The antibody Fv in this series covered a largely helical face of a cytochrome b5 heme-binding domain-containing protein from core chlorophytes. One helix offered alanines, a leucine and lysines, and beside it lay a patch of aromatic and aliphatic side chains. All structures and binding outcomes here were computed, and none was measured.

Target: MSLELTLDQLKAFDGSKPEGTIYISVKGVIYDVTSGSDFYGPGSGYHIFAGKEASRALALMSLKQEDCTGNLEGLTEAQLETLASWEAKFALKYQVVGRLLQVDAEGRAVWDYSSAAC

Starting Fv: VH: QVQLVQSGAEVKKPGASVKVSCKGSGYTSTIDYIHWVRQAPGQRLEWIGEIDPYFGVAYYNQKFKGRVTLTVDISASTAYMELSSLRSEDTAVYYCARESYRSDGTITIDVWGQGTLVTVSS VL: DVVMTQSPLSLPVTPGEPASISCRSSQSLVDSRGKTYLNWYLQKPGQSPQLLIYGASNRFSGVPDRFSGSGSGTDFTLKISRVEAEDVGVYYCMQQHGLPPTFGQGTKVEIK

Co-folded model of the target and the binder:
């Protein structure tokens, strides 16, 4: 029961389809947040994360679409702890459905979730 | 140290609304989630909901959805719970409490306000 | 909702003796990372709840080492190795895994 989705495939799970399925990736782990549609659904406060990799945005506590990336470079220890708190919240509330395939043309991971650049 | 200070006791009639405040102090970083919990006389504690103080998004216990509204004023470091259409069974002490990330990787409701008694009587 | 059941509901104790409180959940309290979301709180007379134990077994900052928590899955225990007069009050277990979070009935500990 483990999907592997690219960023483009993940975008389809933004709650816009009749099924209303919403996925969010946090540190490359994809959560089914459909039961949280009051928060992540169209018109809701966290909707910008729907169908996206939200790690940097969550660490920065940002609702800017350009921050919806897996790039953790330059984050402070406090911001990384904020991200860890969000990971705990997602793991508590939502089922993991898969992992994000985030590779460049050479097959290398685009984002390094194991490190921080400060 | 993080402290949560709540507004004072209230006496209300059935059908009215009440708004309880919860002011935080002593933070050294961003404000964490605020939970609201009540305890009717002689009863167990009952969770009402939680609010993300930064994005302002609330999660509600379905039992209270439609009657409760949680809000935050970040500039005042204050969370609010408003409960409408009050009934006598809403008589309780209402607590705010914060949630924080722990070193074991869990998130935990750790610091509680002093409580606000709301009495609903005709 | 996850049902939390405590026993005993009343626990008269003699100072200096051990005390033990049981808590059972209707569902597992382990999340997808293997973390357990069982907390213990003490509500002293006239006060708000205060955290004693989180994650089933971790003492919160400032809590005396006479308090210990154990258990896994659905069965949990709080132990006080030597009860002191300031330990009186109502003890609650609480699960923070399912939505809504839910509490046990409480165990009233008092000096006999």
């Amino acid at each position: 029961m483990s999907l592997e989705l690219t960023l483009d495939q993940l975008k389809a799970f933004d709650g816009s389809k009749p099924e209303g399925t919403i996925y969010i990736s946090v540190k490359g782990v994809i959560y089914d947040v459909t039961s949280g549609s009051d928060f992540y659904g169209p018109g809701s406060g966290y909707h910008i994360f729907a169908g996206k990799e939200a790690s940097r945005a969550l660490a920065l506590m940002s609702l800017k679409q350009e921050d919806c990336t897996g790039n953790l470079e330059g984050l402070t220890e406090a911001q990384l702890e904020t991200l860890a708190s969000w990971e705990a919240k997602f793991a508590l509330k939502y089922q993991v459905v898969g992992r994000l395939l985030q590779v460049d043309a050479e097959g290398r991971a685009v984002w390094d979730y194991s490190s921080a650049a400060c | 140290q993080v402290q949560l200070v709540q507004s004072g006791a209230e006496v209300k009639k059935p059908g009215a609304s009440v708004k309880v405040s919860c002011k935080g102090s002593g933070y050294t970083s961003t404000i964490d989630y605020i939970h609201w919990v009540r305890q009717a006389p002689g009863q167990r504690l009952e969770w009402i909901g939680e609010i993300d103080p930064y994005f302002g998004v609330a999660y509600y216990n379905q039992k209270f959805k439609g009657r409760v509204t949680l809000t935050v004023d970040i500039s005042a470091s204050t969370a609010y719970m408003e409960l409408s259409s009050l009934r006598s069974e809403d008589t309780a002490v209402y607590y705010c409490a914060r949630e924080s990330y722990r070193s074991d990787g869990t998130i935990t409701i750790d610091v509680w306000g002093q409580g606000t008694l709301v009495t609903v009587s005709s | 909702d996850v049902v939390m059941t405590q026993s005993p509901l009343s626990l008269p104790v003699t100072p200096g003796e051990p005390a033990s409180i049981s808590c059972r959940s209707s569902q597992s309290l382990v999340d997808s990372r293997g973390k357990t979301y069982l907390n213990w709180y003490l509500q002293k007379p006239g006060q708000s709840p205060q955290l004693l134990i989180y994650g089933a077994s971790n003492r919160f900052s400032g809590v005396p080492d006479r308090f210990s928590g154990s258990g896994s899955g659905t069965d949990f225990t709080l132990k006080i190795s030597r009860v002191e007069a300031e330990d009186v009050g109502v003890y609650y277990c609480m699960q923070q895994h399912g939505l809504p979070p839910t509490f046990g009935q409480g165990t009233k500990v008092e000096i006999k």

Numbering is sequential along each chain. Binder residues are marked heavy or light, and all others belong to the target.

At the start, heavy CDR2 lay over Phe39, Tyr46, Met61 and Leu63, while heavy CDR3 and the light chain gathered around Ala88 and Leu92. Heavy Glu50 formed salt bridges with Lys89 and Lys93, and heavy Glu99 with Lys89. Each step was made on, and compared with, the best design so far, called the template.

## Step 1: light Y37F

Light Tyr37, in CDR1, rested against Leu92. With Y37F, predicted binding deteriorated, and the template was kept. The variant could not be placed reliably on the target, so no contacts explain the cost of removing the hydroxyl.

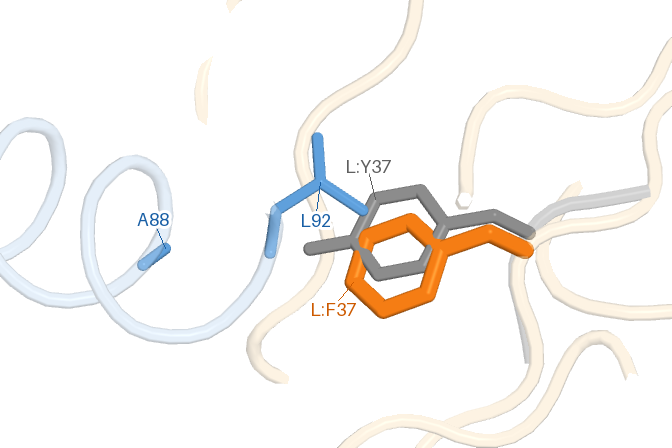
Light Y37F is shown near Ala88 and Leu92, with the old side chain gray, the new one orange and target residues blue. In every panel, a dashed line is a polar contact in that particular model; the text goes by what most predictions agree on, which may be fewer bonds.

## Step 2: light Y37S

Light Y37S took the same tyrosine's ring away from Leu92 altogether. The modelled effect was to improve binding, and this became the template. Serine only grazed Leu92, but the interface shifted: heavy Tyr33 and heavy Glu50 reached Phe39, and the heavy Ile31 backbone hydrogen-bonded to Lys89. Losses included the salt bridge from heavy Glu50 to Lys89. A small residue may have let the Fv settle in a way neither ring allowed.

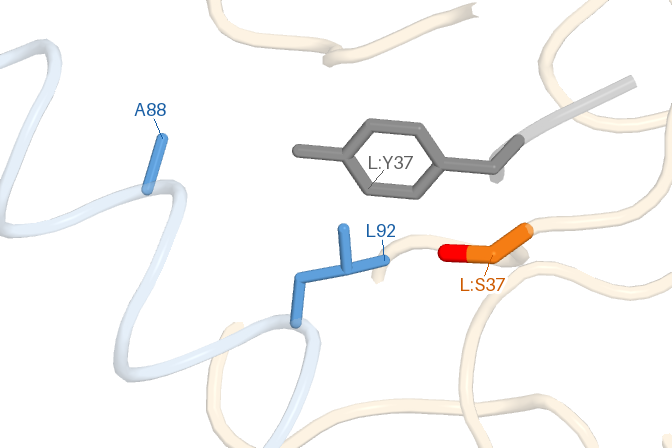
Light Y37S is shown with target Ala88 and Leu92.

## Step 3: light D31W

Light Asp31, in CDR1, touched Ala91 and Leu92. The predicted outcome of D31W was a loss of affinity, and it was dropped. Tryptophan lay against Tyr94 and Gln95 instead, while light Arg33 moved from Ala88 to Val96. Its bulk probably drew the loop off the helix.

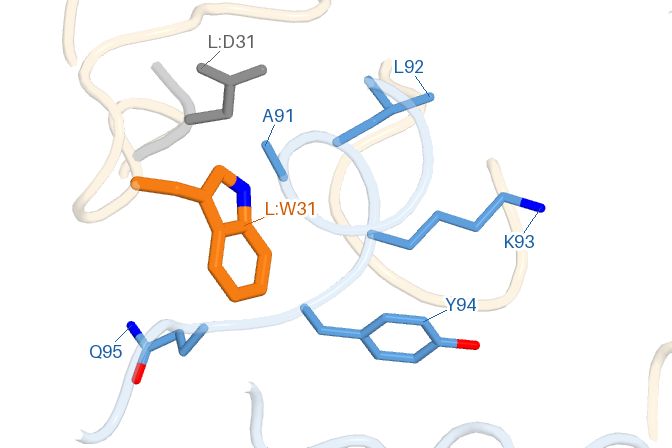
Light D31W is shown beside the target stretch from Ala91 to Gln95.

## Step 4: heavy V57P/A58S

In CDR2, heavy Val57 covered Phe39, Gly45 and Tyr46, and heavy Ala58 brushed Asp38 and Phe39. With V57P/A58S, computed binding fell, so neither was retained. Proline lost Gly45, serine scarcely reached Phe39, and heavy Tyr33 and heavy Glu50 left Phe39. New contacts from heavy Tyr59 to Lys93 and Tyr94 apparently did not compensate. Proline may have distorted the loop, though the two mutations cannot be separated.

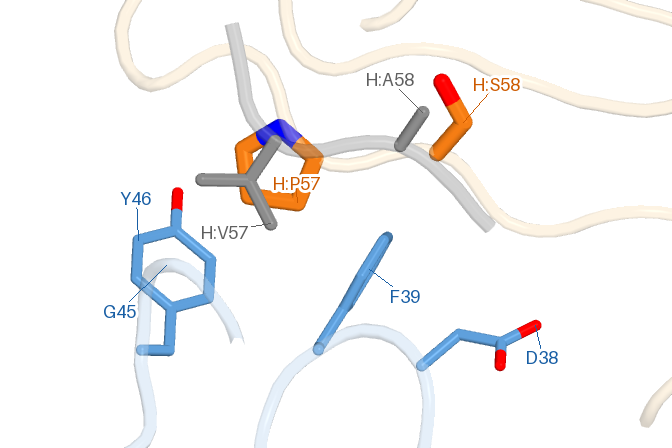
Heavy V57P/A58S is shown with target Asp38, Phe39, Gly45 and Tyr46.

## Step 5: heavy Y33F

Heavy Tyr33, in CDR1, sat against Phe39 and Lys89. Y33F was predicted to strengthen binding and was carried forward. Phenylalanine kept both neighbours and added Trp86. Burying a hydroxyl without a good partner is costly, so the plain ring likely suited these aromatic surroundings better.

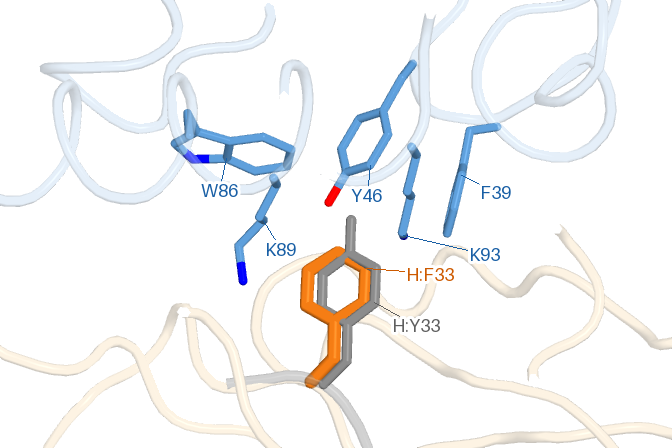
Heavy Y33F is shown among target Phe39, Tyr46, Trp86, Lys89 and Lys93.

## Step 6: heavy Y59N

Heavy Tyr59, in CDR2, hydrogen-bonded to the Ser35 backbone and lay along Gly36, Asp38 and Phe39. The prediction for Y59N was essentially unchanged affinity, and the template stood. Asparagine retained Asp38 and Phe39, while light Leu99 picked up Ser35. The ring and its hydrogen bond seemed dispensable.

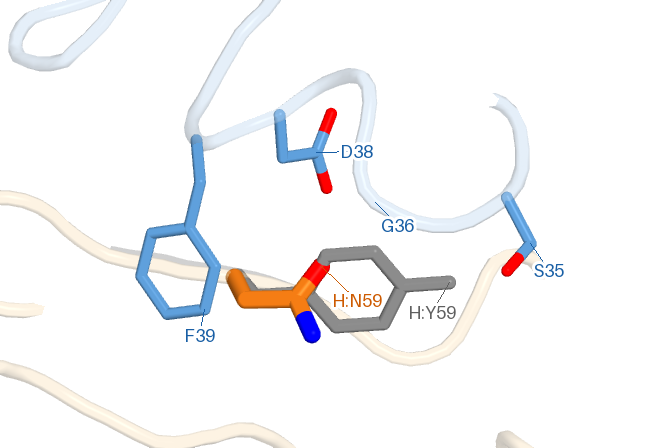
Heavy Y59N is shown with target Ser35, Gly36, Asp38 and Phe39.

## Step 7: heavy V57M

Heavy V57M lengthened the side chain lying over Phe39, Gly45 and Tyr46. Modelled binding weakened, and valine stayed. Methionine reached both rings but missed Gly45, and neighbouring contacts were lost, including heavy Glu50 against Phe39. A flexible chain perhaps fitted this surface less snugly than a compact, branched one.

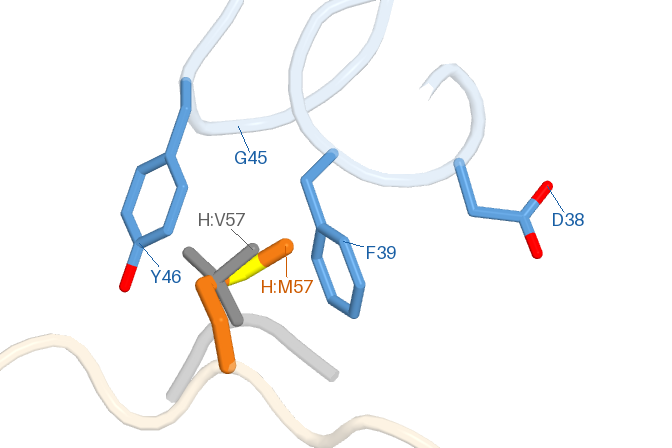
Heavy V57M is shown with target Asp38, Phe39, Gly45 and Tyr46.

## Step 8: heavy F33G/F55S

Heavy Phe33 contacted Phe39, Trp86 and Lys89, while heavy Phe55, in CDR2, covered Tyr46, Met61 and Leu63. F33G/F55S reduced predicted binding sharply and was discarded. No trustworthy arrangement of the complex emerged. Removing both rings presumably stripped out much of the hydrophobic core of the interface, but the share of each is unknown.

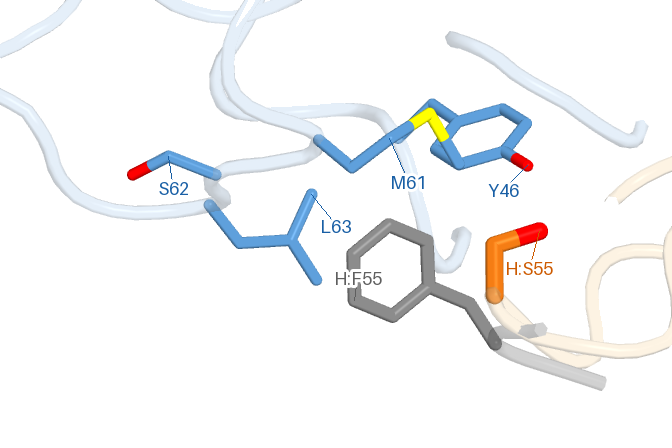
Heavy F55S is shown near target Tyr46, Met61, Ser62 and Leu63, with the variant laid onto the template's pose.

## Step 9: heavy V57A

Heavy V57A trimmed the valine that spanned Phe39, Gly45 and Tyr46. The computed outcome was lower affinity, leaving the template unchanged. Alanine held only Phe39, and heavy Tyr59 lost Ser35 and Gly36, although light Leu99 gained Lys93. A methyl group was probably too small to cover the patch.

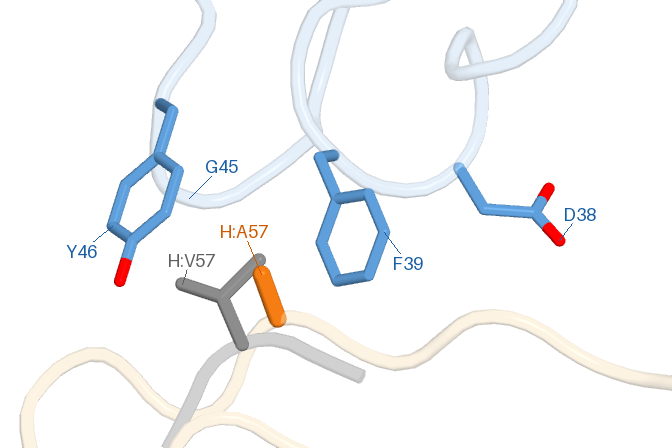
Heavy V57A is shown with target Asp38, Phe39, Gly45 and Tyr46.

## Step 10: heavy I31V

Heavy Ile31, in CDR1, touched Met61 and Thr82, and its backbone hydrogen-bonded to Lys89. With I31V, predicted binding held steady, and isoleucine remained. Valine gave up Thr82 but preserved the rest, suggesting that the extra carbon contributed little.

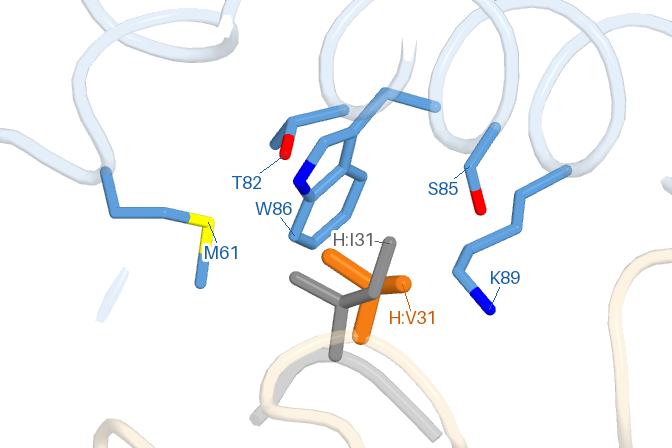
Heavy I31V is shown with target Met61, Thr82, Ser85, Trp86 and Lys89.

## Step 11: heavy V57F/Y59N

Heavy V57F/Y59N replaced both the valine over Phe39, Gly45 and Tyr46 and the tyrosine bonded to Ser35. The pair improved modelled binding and became the template. Phenylalanine kept all of valine's partners and extended to Leu63, asparagine held Asp38 and Phe39, and light Leu99 gained Tyr94. Since Y59N alone had been neutral, the broad, rigid ring probably supplied the gain, though the smaller neighbour may have helped accommodate it.

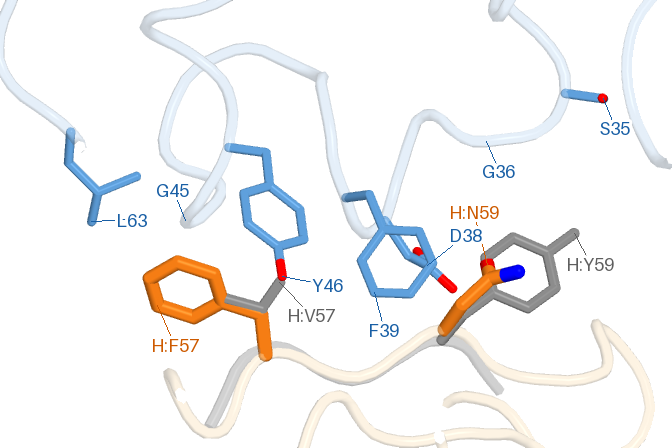
Heavy V57F/Y59N is shown with target Ser35, Gly36, Asp38, Phe39, Gly45, Tyr46 and Leu63.

## Step 12: heavy F57A

Heavy Phe57 now spanned Phe39, Gly45, Tyr46 and Leu63. The predicted outcome of F57A was a large loss of affinity, so phenylalanine stayed. Alanine lost Gly45 and Leu63, and light Leu99 left Tyr94. With heavy Asn59 unchanged, this isolated the ring, whose coverage of the patch appeared to matter greatly.

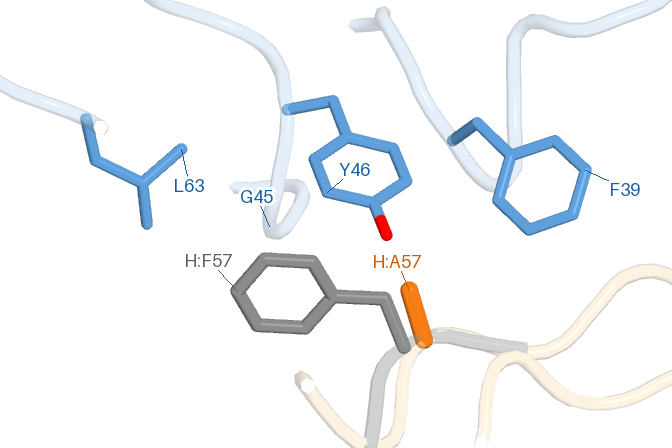
Heavy F57A is shown with target Phe39, Gly45, Tyr46 and Leu63.

## Step 13: heavy D52E

Heavy Asp52, in CDR2, leaned on Tyr46 and hydrogen-bonded to it. With D52E, computed binding stayed about level, and the mutation was not adopted. Glutamate preserved both interactions and also touched Trp86. Either length of acid seemed able to serve Tyr46.

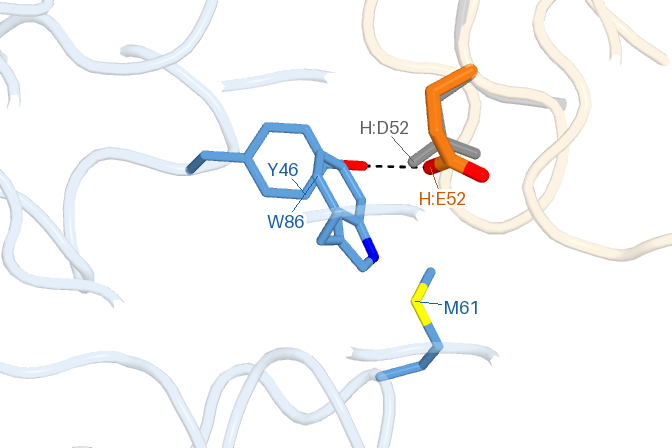
Heavy D52E is shown with target Tyr46, Met61 and Trp86.

## Step 14: heavy F57G/N59Y

Heavy F57G/N59Y removed the ring stretching from Phe39 to Leu63 and restored tyrosine where asparagine met Asp38 and Phe39. Its expected effect was to weaken binding greatly, and the template was kept. Glycine hardly reached Phe39 or Tyr46, and tyrosine touched only Phe39. Hydrogen bonds from heavy Tyr60 to Asp38 and light His97 to Leu92 also disappeared. Given step 12, the missing ring was the likelier cause.

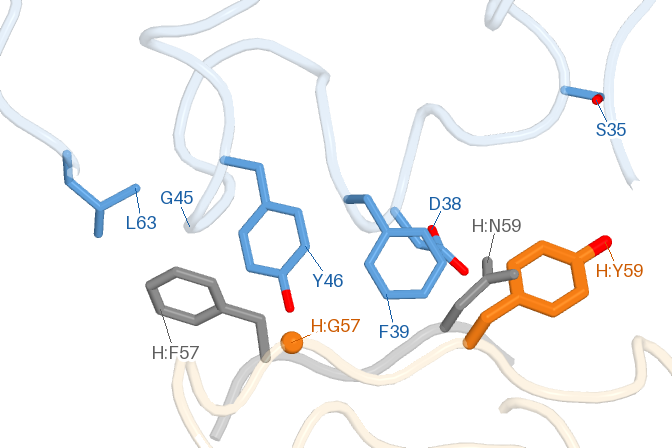
Heavy F57G/N59Y is shown with target Ser35, Asp38, Phe39, Gly45, Tyr46 and Leu63.

## Step 15: light S32W

Light Ser32, in CDR1, touched Val96. The prediction for S32W was no real change in affinity, and serine stayed. Tryptophan contacted Val29, Tyr31, Ala91 and Val96 and hydrogen-bonded to Tyr31, while light Arg33 lost Ala88. The contacts do not clearly explain why the wider footprint brought nothing.

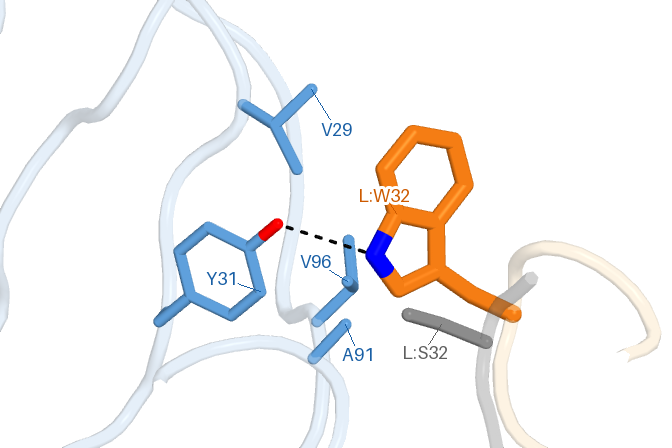
Light S32W is shown with target Val29, Tyr31, Ala91 and Val96.

## The resulting design and what the target wants

The best design was that of step 11, carrying light Y37S and heavy Y33F/V57F/Y59N. It was predicted to bind far better than the start, with a confidently modelled interface.

Final Fv: VH: QVQLVQSGAEVKKPGASVKVSCKGSGYTSTIDFIHWVRQAPGQRLEWIGEIDPYFGFANYNQKFKGRVTLTVDISASTAYMELSSLRSEDTAVYYCARESYRSDGTITIDVWGQGTLVTVSS VL: DVVMTQSPLSLPVTPGEPASISCRSSQSLVDSRGKTSLNWYLQKPGQSPQLLIYGASNRFSGVPDRFSGSGSGTDFTLKISRVEAEDVGVYYCMQQHGLPPTFGQGTKVEIK

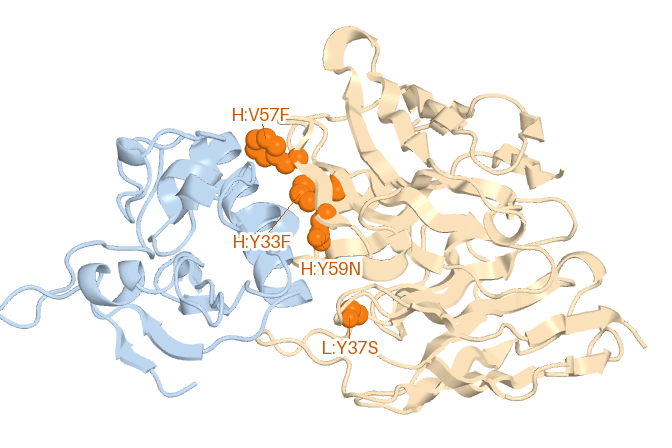
The whole final complex is shown with the target pale blue, the binder pale orange and side chains that differ from the start as orange spheres.

The predictions favored aromatic cover for the patch formed by Phe39, Tyr46, Met61, Leu63 and Trp86. That meant phenylalanine at heavy 33 and heavy 57, and probably at heavy 55, which was changed only in a pair. Around this core, the best model placed an acid at heavy 52 against Tyr46 and paired heavy Glu50 with Lys93, heavy Glu99 with Lys89 and heavy Lys65 with Asp38, although these salt bridges were never tested by mutation. Beside Leu92, serine was preferred to either aromatic residue at light 37.

Heavy 31 and heavy 52 tolerated conservative changes, heavy 59 accepted asparagine and light 32 accepted tryptophan, none with a predicted benefit alone. The models argued against a tiny or flexible residue at heavy 57, removing the rings at heavy 33 and heavy 55 together, and tryptophan at light 31.